Interviewer: What surface of the target does this binder cover?

Designer: It covers a patch of peptidyl-tRNA hydrolase where a largely acidic helix face lies beside a strand and a loop. The binder is an antibody Fv. Every structure here, and every gain, loss or lack of change, is computed rather than measured.

Interviewer: The target sequence is: MKQAIVARADLGMGRGKLAAQVAHASLSAYEDTDSQTRKRWKGEGQKKVVLKANGESELFQLADKAERAGIPHAIIRDAGHTQLDPGTVTALAVGPADDESVDRVTGDLSLY

The starting antibody is: VH: QITLKESGPTLVKPTQTLTLTCTVSGFSLTRVDMHWIRQPPGKALEWLGVIEKSGDTDYNAAFMSRLTITKDNSKNQVVLTMNNMDPVDTATYYCARSSSWLPSAGYWGQGTLVTVSS VL: DIQMTQSPSSLSASVGDRVTITCKASQDVSRFLAWYQQKPGKAPKLLIYDAKYLRTGVPDRFSGSGYGTDFTFTISSLQPEDIATYFCQQAYELPWTFGQGTKLEIK

Predicted complex (target, then binder):
Amino acid sequence: MKQAIVARADLGMGRGKLAAQVAHASLSAYEDTDSQTRKRWKGEGQKKVVLKANGESELFQLADKAERAGIPHAIIRDAGHTQLDPGTVTALAVGPADDESVDRVTGDLSLY
Amino acid sequence: QITLKESGPTLVKPTQTLTLTCTVSGFSLTRVDMHWIRQPPGKALEWLGVIEKSGDTDYNAAFMSRLTITKDNSKNQVVLTMNNMDPVDTATYYCARSSSWLPSAGYWGQGTLVTVSS
Amino acid sequence: DIQMTQSPSSLSASVGDRVTITCKASQDVSRFLAWYQQKPGKAPKLLIYDAKYLRTGVPDRFSGSGYGTDFTFTISSLQPEDIATYFCQQAYELPWTFGQGTKLEIK
Repeated sequence: MKQAIVARADLGMGRGKLAAQVAHASLSAYEDTDSQTRKRWKGEGQKKVVLKANGESELFQLADKAERAGIPHAIIRDAGHTQLDPGTVTALAVGPADDESVDRVTGDLSLY
Repeated sequence: QITLKESGPTLVKPTQTLTLTCTVSGFSLTRVDMHWIRQPPGKALEWLGVIEKSGDTDYNAAFMSRLTITKDNSKNQVVLTMNNMDPVDTATYYCARSSSWLPSAGYWGQGTLVTVSS
Repeated sequence: DIQMTQSPSSLSASVGDRVTITCKASQDVSRFLAWYQQKPGKAPKLLIYDAKYLRTGVPDRFSGSGYGTDFTFTISSLQPEDIATYFCQQAYELPWTFGQGTKLEIK
């Protein structure tokens, strides 16, 4: 099992901001996950991969793909209390789910 | 495939209580927010309320005194109850779905026309 | 509550024409503006979200723009199947509120 976290490389987020957005996405997608899958993922070591995207459109398309596939996911929108405009999409987490299911959504993306 | 379908009475007398059920398939009610929205004939859509994935509700202030939304996650059902119906409540009633990534109504039921008359 | 005002309320155009519909919010709704298509006897269909992004499967002749209070919906080349009523909706806050609709007809 794994979780793929897709972060906006085009936003130029600082390392701390990027880390926080990745953490928000991971937690939110975990909360979208049924208890049996959560337990399995935690028991297997909570494998995560961080991937990059170059725009909001790509994140929305991936979120739609995950939704249609029934895969746990969460999109993170910035609240406007930072240097980003309110509602800016910064990250998407897909999973936790089996590796094949996650790869069907995010398998074409490069590592961050 | 994602589907939503409204069911219930199509004719209600003034003062009666309307109960509508939205039956869903292709997704879990624990992962999405479910809305009730109505459209009086020839008029704009009116948002009635939402039941969130958590079970928390929020209602339009204009209707909140007579409106209740509940759900049963295991039965895939969301229920609208509206007390003290009046002829002005004649409308097509829709259930609709939103999610965190798509906070607009991305999926709609077919709607059911409810007529309130004597 | 945020009022959404559409213009025009009805519109008649020929196949191939460029069609523009505007929507004005009574207060700032940021990017949280959606456009719907509704055909007679059918539920609304979401075409555009966050002011400018097309739902999967929506033809690219449809587009949206705007931010804050003033929003525009455009059909670049009208097709016969585009006969419908079009609504804007703010998703910035609850209650959600909708424009009164623009009925689009073919000449």

Numbering is sequential along each chain, with H: and L: marking the antibody's heavy and light chains and target residues left unprefixed. What happens on changing L:phenylalanine 32 to methionine?

Designer: Predicted affinity falls sharply. L:Phe32, in CDR-L1, only grazes Arg77 and Gly87, yet the methionine variant cannot be placed reliably on the target. The rigid ring may support the site in a way those light contacts don't reveal.

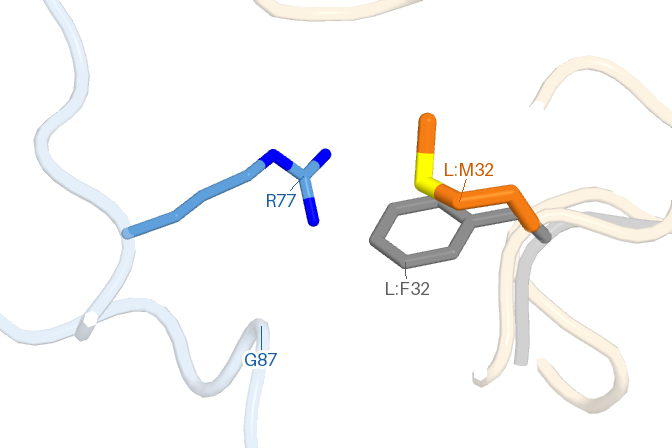
L:phenylalanine 32 to methionine near Arg77 and Gly87, with the old side chain gray, the new one orange and target residues blue. Each close-up shows one of several predicted models, with close polar atoms joined by dashes; the discussion ignores those that don't recur across predictions.

Interviewer: What about H:arginine 97 to histidine, H:proline 103 to tryptophan, H:tyrosine 107 to histidine and L:phenylalanine 32 to threonine?

Designer: This variant is predicted to bind far more weakly, and its position is uncertain. In the starting CDR-H3, H:Arg97 forms a salt bridge with Glu67 and H:Tyr107 hydrogen-bonds to it, while H:Pro103, like L:Phe32, brushes Arg77. With both areas altered, no single swap takes the blame.

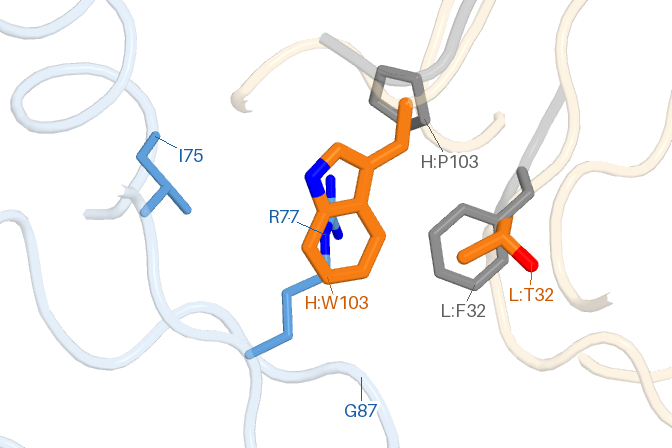
H:proline 103 to tryptophan and L:phenylalanine 32 to threonine, with Ile75, Arg77 and Gly87.

Interviewer: And H:arginine 31 to threonine, in CDR-H1?

Designer: Predicted affinity rises, making this the working design. Threonine still rests against Asp32 but gives up arginine's salt bridge to it and hydrogen bonds to the Gly70 and Ile71 backbone. H:Lys53 now pairs with Asp32, while H:Ile2 and H:Tyr107 settle against Glu67. The smaller residue may let its neighbours fit better.

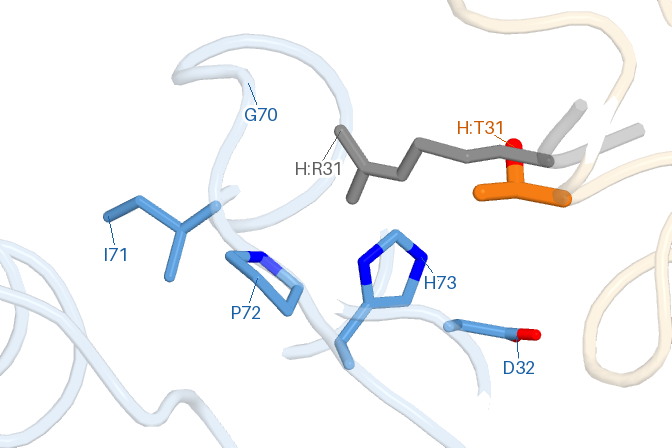
H:arginine 31 to threonine, with Asp32, Gly70 and Ile71.

Interviewer: How about H:proline 103 to leucine with H:serine 104 to alanine?

Designer: Predicted affinity falls steeply. Leucine lies more fully against Arg77 and H:Ser99 gains a hydrogen bond to Glu67, but H:Tyr107 loses its own, and the packing of H:Ile2 and H:Thr31 disappears. Neither residue at H:104 has a lasting target contact, so the pair may act through loop shape.

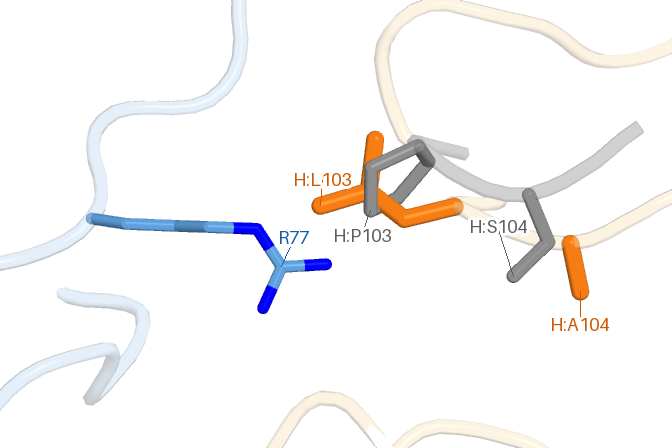
H:proline 103 to leucine and H:serine 104 to alanine, with Arg77.

Interviewer: What does L:aspartate 50 to alanine do?

Designer: The variant is predicted to bind much more weakly. Alanine cannot make this CDR-L2 residue's salt bridge with Arg77, and no dependable binding arrangement emerges. That suggests the charge pair is an anchor.

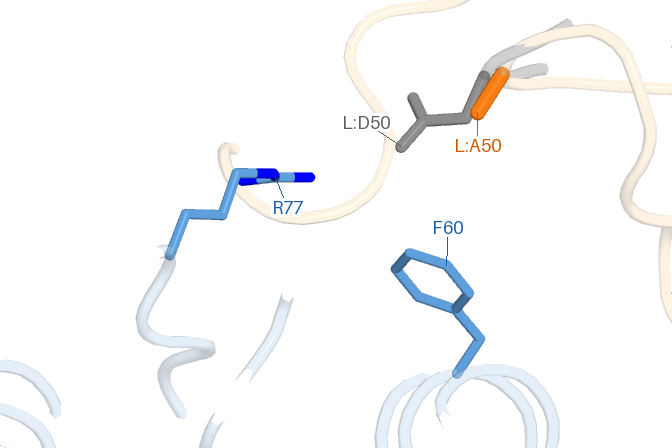
L:aspartate 50 to alanine, with Phe60 and Arg77.

Interviewer: And H:serine 100 to asparagine with L:lysine 52 to serine?

Designer: Predicted affinity rises, and both swaps enter the working design. H:Ser100 only skims Ile75 and Arg77, whereas the longer asparagine packs against Ala74 and hydrogen-bonds to the Ile75 backbone. An amide suits a strand's exposed backbone. Position L:52 makes no stable target contact either way, so asparagine is the likelier cause, though it isn't isolated.

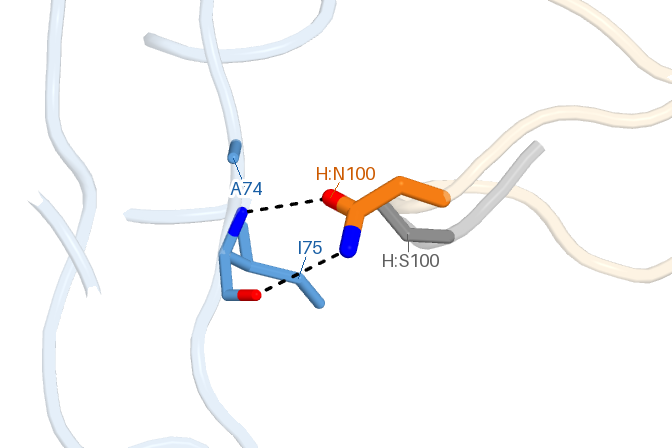
H:serine 100 to asparagine, with Ala74 and Ile75.

Interviewer: What about H:threonine 57 to lysine?

Designer: Predicted affinity is essentially unchanged. Neither side chain at this CDR-H2 position engages the target, and the working design keeps threonine.

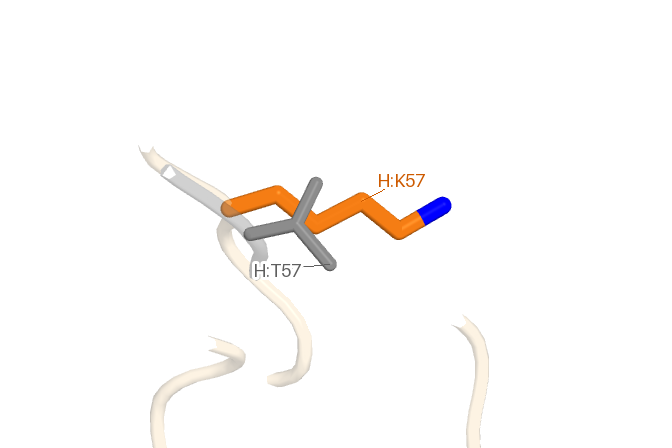
H:threonine 57 to lysine, with no target residue close enough to draw.

Interviewer: How does L:phenylalanine 32 to aspartate fare with L:tyrosine 53 to methionine?

Designer: There is a large fall in predicted affinity, with no trustworthy placement. In the working design, L:Phe32 leans on Arg77, while L:Tyr53 in CDR-L2 hydrogen-bonds to Glu56 and covers Ser57 and Phe60. Losing both rings and the hydroxyl plausibly undermines that patch.

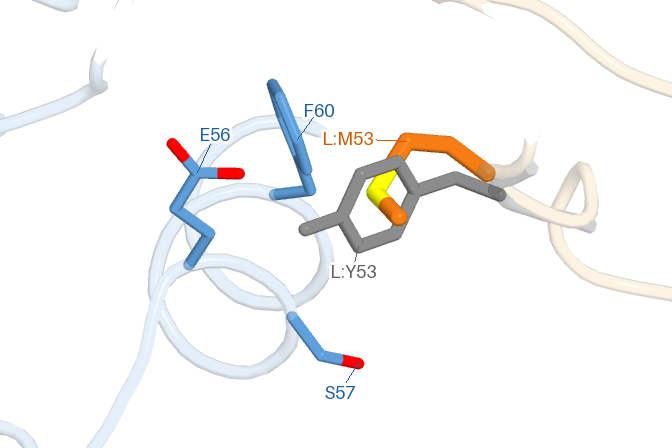
L:tyrosine 53 to methionine, with Glu56, Ser57 and Phe60, the variant overlaid on the earlier design's pose.

Interviewer: Take H:proline 103 to leucine, L:serine 52 to lysine, L:tyrosine 92 to asparagine and L:leucine 94 to tyrosine. What happens?

Designer: This variant is predicted to bind more tightly and becomes the working design. H:Leu103 packs against Arg77, which proline hardly reaches. The restored L:Lys52 and the two CDR-L3 positions have no persistent target contacts. Leucine offers the visible explanation, but it also appears in the earlier loss alongside H:Ala104, so context seems to matter.

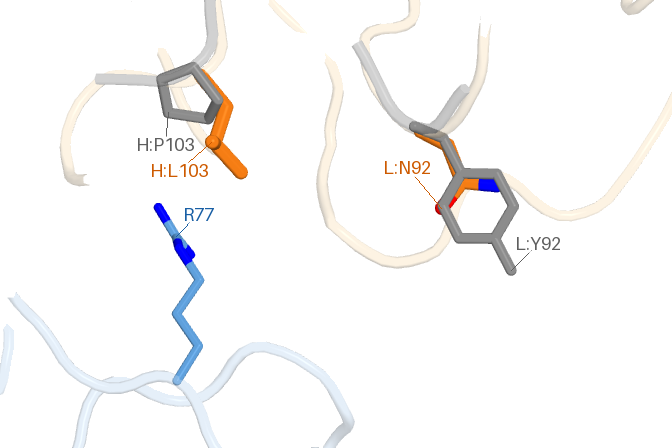
H:proline 103 to leucine and L:tyrosine 92 to asparagine, with Arg77.

Interviewer: What about H:leucine 103 to isoleucine, L:phenylalanine 32 to tyrosine, L:tyrosine 53 to threonine and L:threonine 56 to asparagine?

Designer: Predicted affinity falls a long way. H:Ile103 and L:Tyr32 merely graze Arg77. L:Thr53 keeps the Phe60 contact but loses Glu56 and Ser57, while L:Asn56 preserves the hydrogen bond to Asp64. Looser packing at several sites may add up, even where the chemistry is similar.

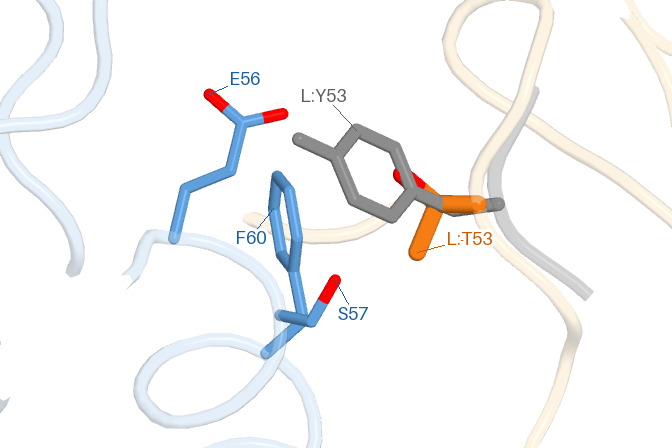
L:tyrosine 53 to threonine, with Glu56, Ser57 and Phe60.

Interviewer: And H:methionine 34 to valine?

Designer: Predicted affinity stays about level. This CDR-H1 position has no regular contact with the target in either form, and methionine stays.

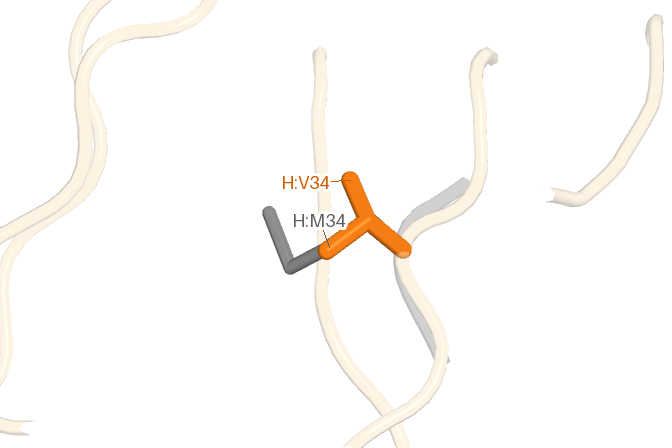
H:methionine 34 to valine, with no target residue near enough to show.

Interviewer: What comes of H:threonine 31 to lysine with L:threonine 56 to asparagine?

Designer: The variant is predicted to bind more weakly. H:Lys31 touches Asp32 and hydrogen-bonds to its backbone, but H:Lys53 loses its salt bridge there, perhaps through competition between positive charges. L:Asn56 this time loses the Asp64 hydrogen bond, and L:Phe32 slips off Arg77.

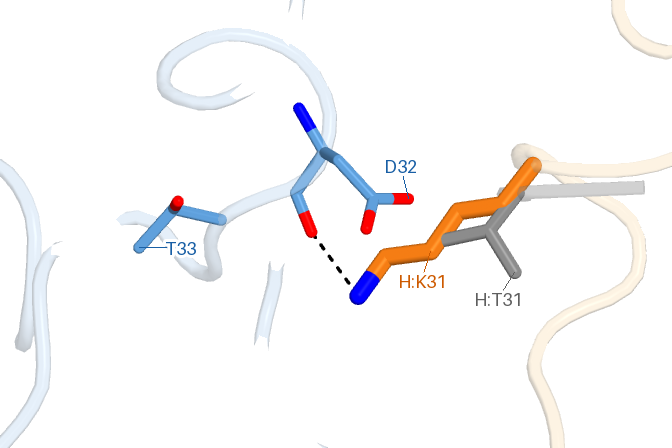
H:threonine 31 to lysine, with Asp32 and Thr33.

Interviewer: How about H:asparagine 100 to aspartate, H:tyrosine 107 to glutamine, L:phenylalanine 32 to histidine and L:tyrosine 53 to leucine?

Designer: Predicted affinity falls heavily, and the binder shifts. H:Asp100 trades the Ala74 and Ile75 contacts for a backbone hydrogen bond to Arg77. H:Gln107 bonds to Glu67 without packing, L:His32 leaves Arg77, and L:Leu53 loses Glu56. H:Trp101's hydrogen bonds and H:Lys53's salt bridge also go. New contacts, including salt bridges from L:Arg55 to Asp64 and Glu67, apparently cannot compensate.

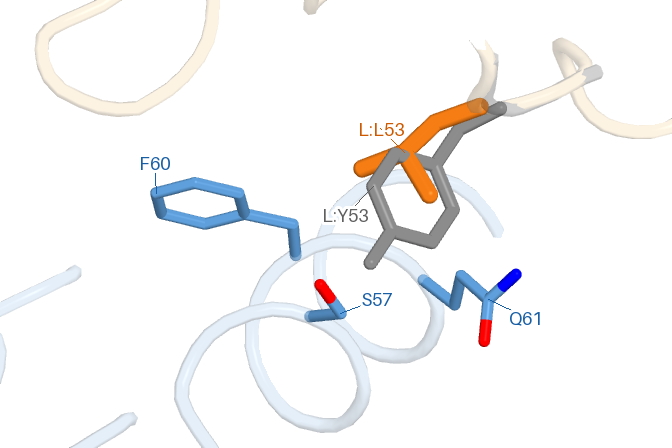
L:tyrosine 53 to leucine, with Ser57, Phe60 and Gln61, the old binder overlaid on the new pose.

Interviewer: And L:phenylalanine 32 to glutamate with L:arginine 55 to leucine?

Designer: Much weaker binding is predicted. Leucine removes a positive charge near Arg68, and H:Asn100 gains contacts. However, glutamate forms no salt bridge to replace the ring's packing against Arg77, L:Arg31 loses Gly87, and H:Ile2 loses Glu67. Those losses seem to outweigh any relief from repulsion.

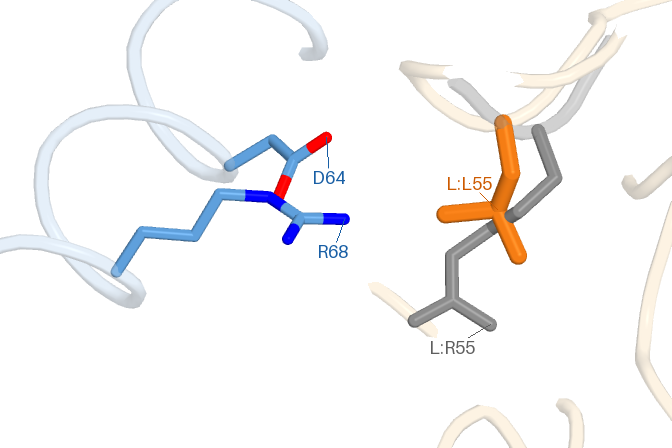
L:arginine 55 to leucine, with Asp64 and Arg68.

Interviewer: What about H:threonine 31 to arginine with H:tryptophan 101 to valine?

Designer: Predicted affinity falls drastically, leaving no convincing pose. H:Trp101 spans Phe60, Ala63, Asp64, Glu67 and Ile75, hydrogen-bonding to Glu67 and, through its backbone, to Arg77. Valine is too small to cover that surface. It is the likelier culprit, since the starting design docks with H:Arg31.

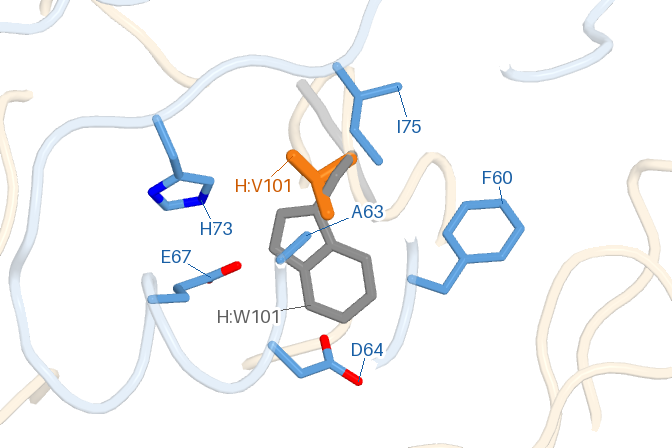
H:tryptophan 101 to valine, with Phe60, Ala63, Asp64, Glu67 and Ile75.

Interviewer: What does H:serine 104 to alanine do alone?

Designer: Predicted affinity falls. Neither residue holds a target contact, so the effect looks indirect: H:Asn100 gains packing against Ile75, while L:Phe32 loses it against Arg77. Serine may help shape CDR-H3, which could partly explain the earlier loss when this swap accompanies H:Leu103.

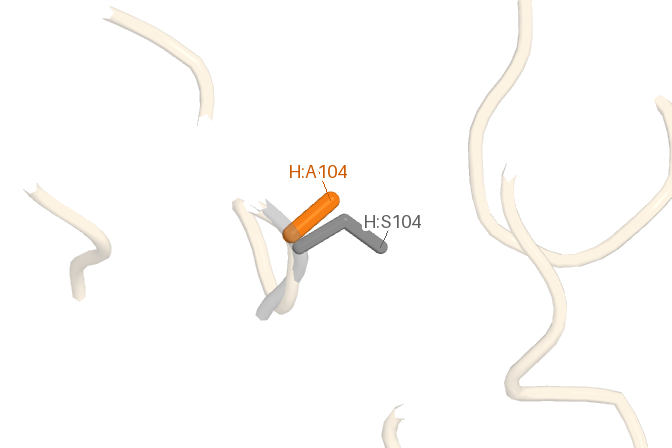
H:serine 104 to alanine, with no target residue within drawing range.

Interviewer: And H:lysine 53 to asparagine with L:aspartate 50 to valine?

Designer: This variant is predicted to bind far more weakly and finds no reliable position. Neutral side chains replace the salt-bridge partners of Asp32 and Arg77. Removing L:Asp50's charge is already costly with alanine, so the share due to H:Lys53 is unclear.

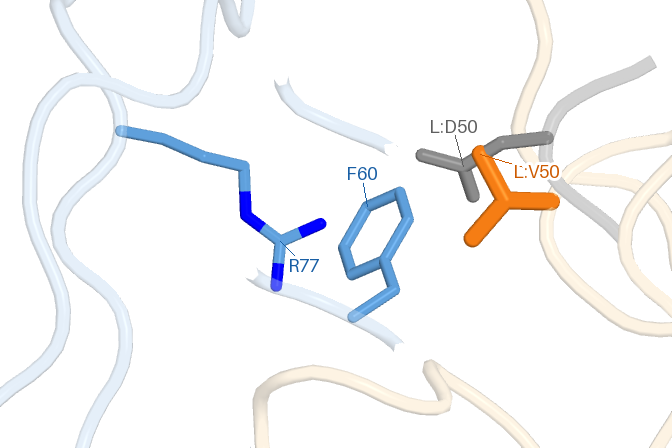
L:aspartate 50 to valine, with Phe60 and Arg77.

Interviewer: Which design is best overall?

Designer: The one carrying H:Thr31, H:Asn100, H:Leu103, L:Asn92 and L:Tyr94. It is predicted to bind far more tightly than the start, with a confidently modelled interface. Its sequence is: VH: QITLKESGPTLVKPTQTLTLTCTVSGFSLTTVDMHWIRQPPGKALEWLGVIEKSGDTDYNAAFMSRLTITKDNSKNQVVLTMNNMDPVDTATYYCARSSNWLLSAGYWGQGTLVTVSS VL: DIQMTQSPSSLSASVGDRVTITCKASQDVSRFLAWYQQKPGKAPKLLIYDAKYLRTGVPDRFSGSGYGTDFTFTISSLQPEDIATYFCQQANEYPWTFGQGTKLEIK

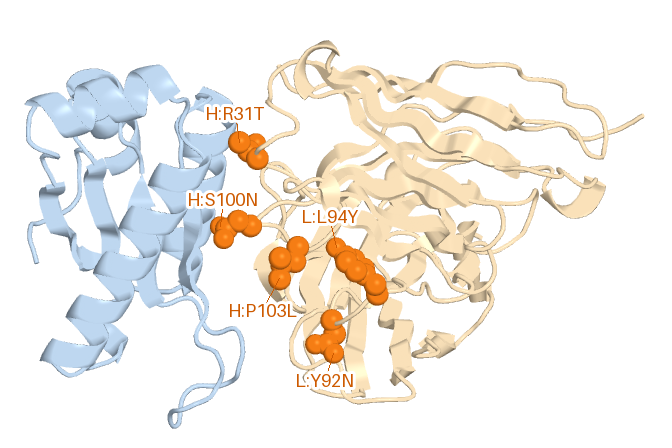
The whole final complex, with the target pale blue, the binder pale orange and side chains that differ from the start as orange spheres.

Interviewer: What does this target want from a binder?

Designer: The predictions favor a large aromatic, H:Trp101, between helix and strand, with H:Asn100 bonding to the strand backbone. They favor complementary charges: L:Asp50 for Arg77, H:Arg97 for Glu67, H:Lys53 for Asp32 and L:Arg31 for Glu56. Arg77 also takes nonpolar packing from L:Phe32 and H:Leu103, while L:Tyr53 and H:Tyr107 each combine packing with a hydrogen bond to a glutamate.

Single swaps argue most clearly for keeping L:Phe32, L:Asp50 and the indirectly acting H:Ser104, and for threonine at H:31. The other preferences rest on contacts and combined swaps. The predictions discourage long positive side chains at H:31, shrinking the interface aromatics, and assuming that a residue with little target contact is free to change.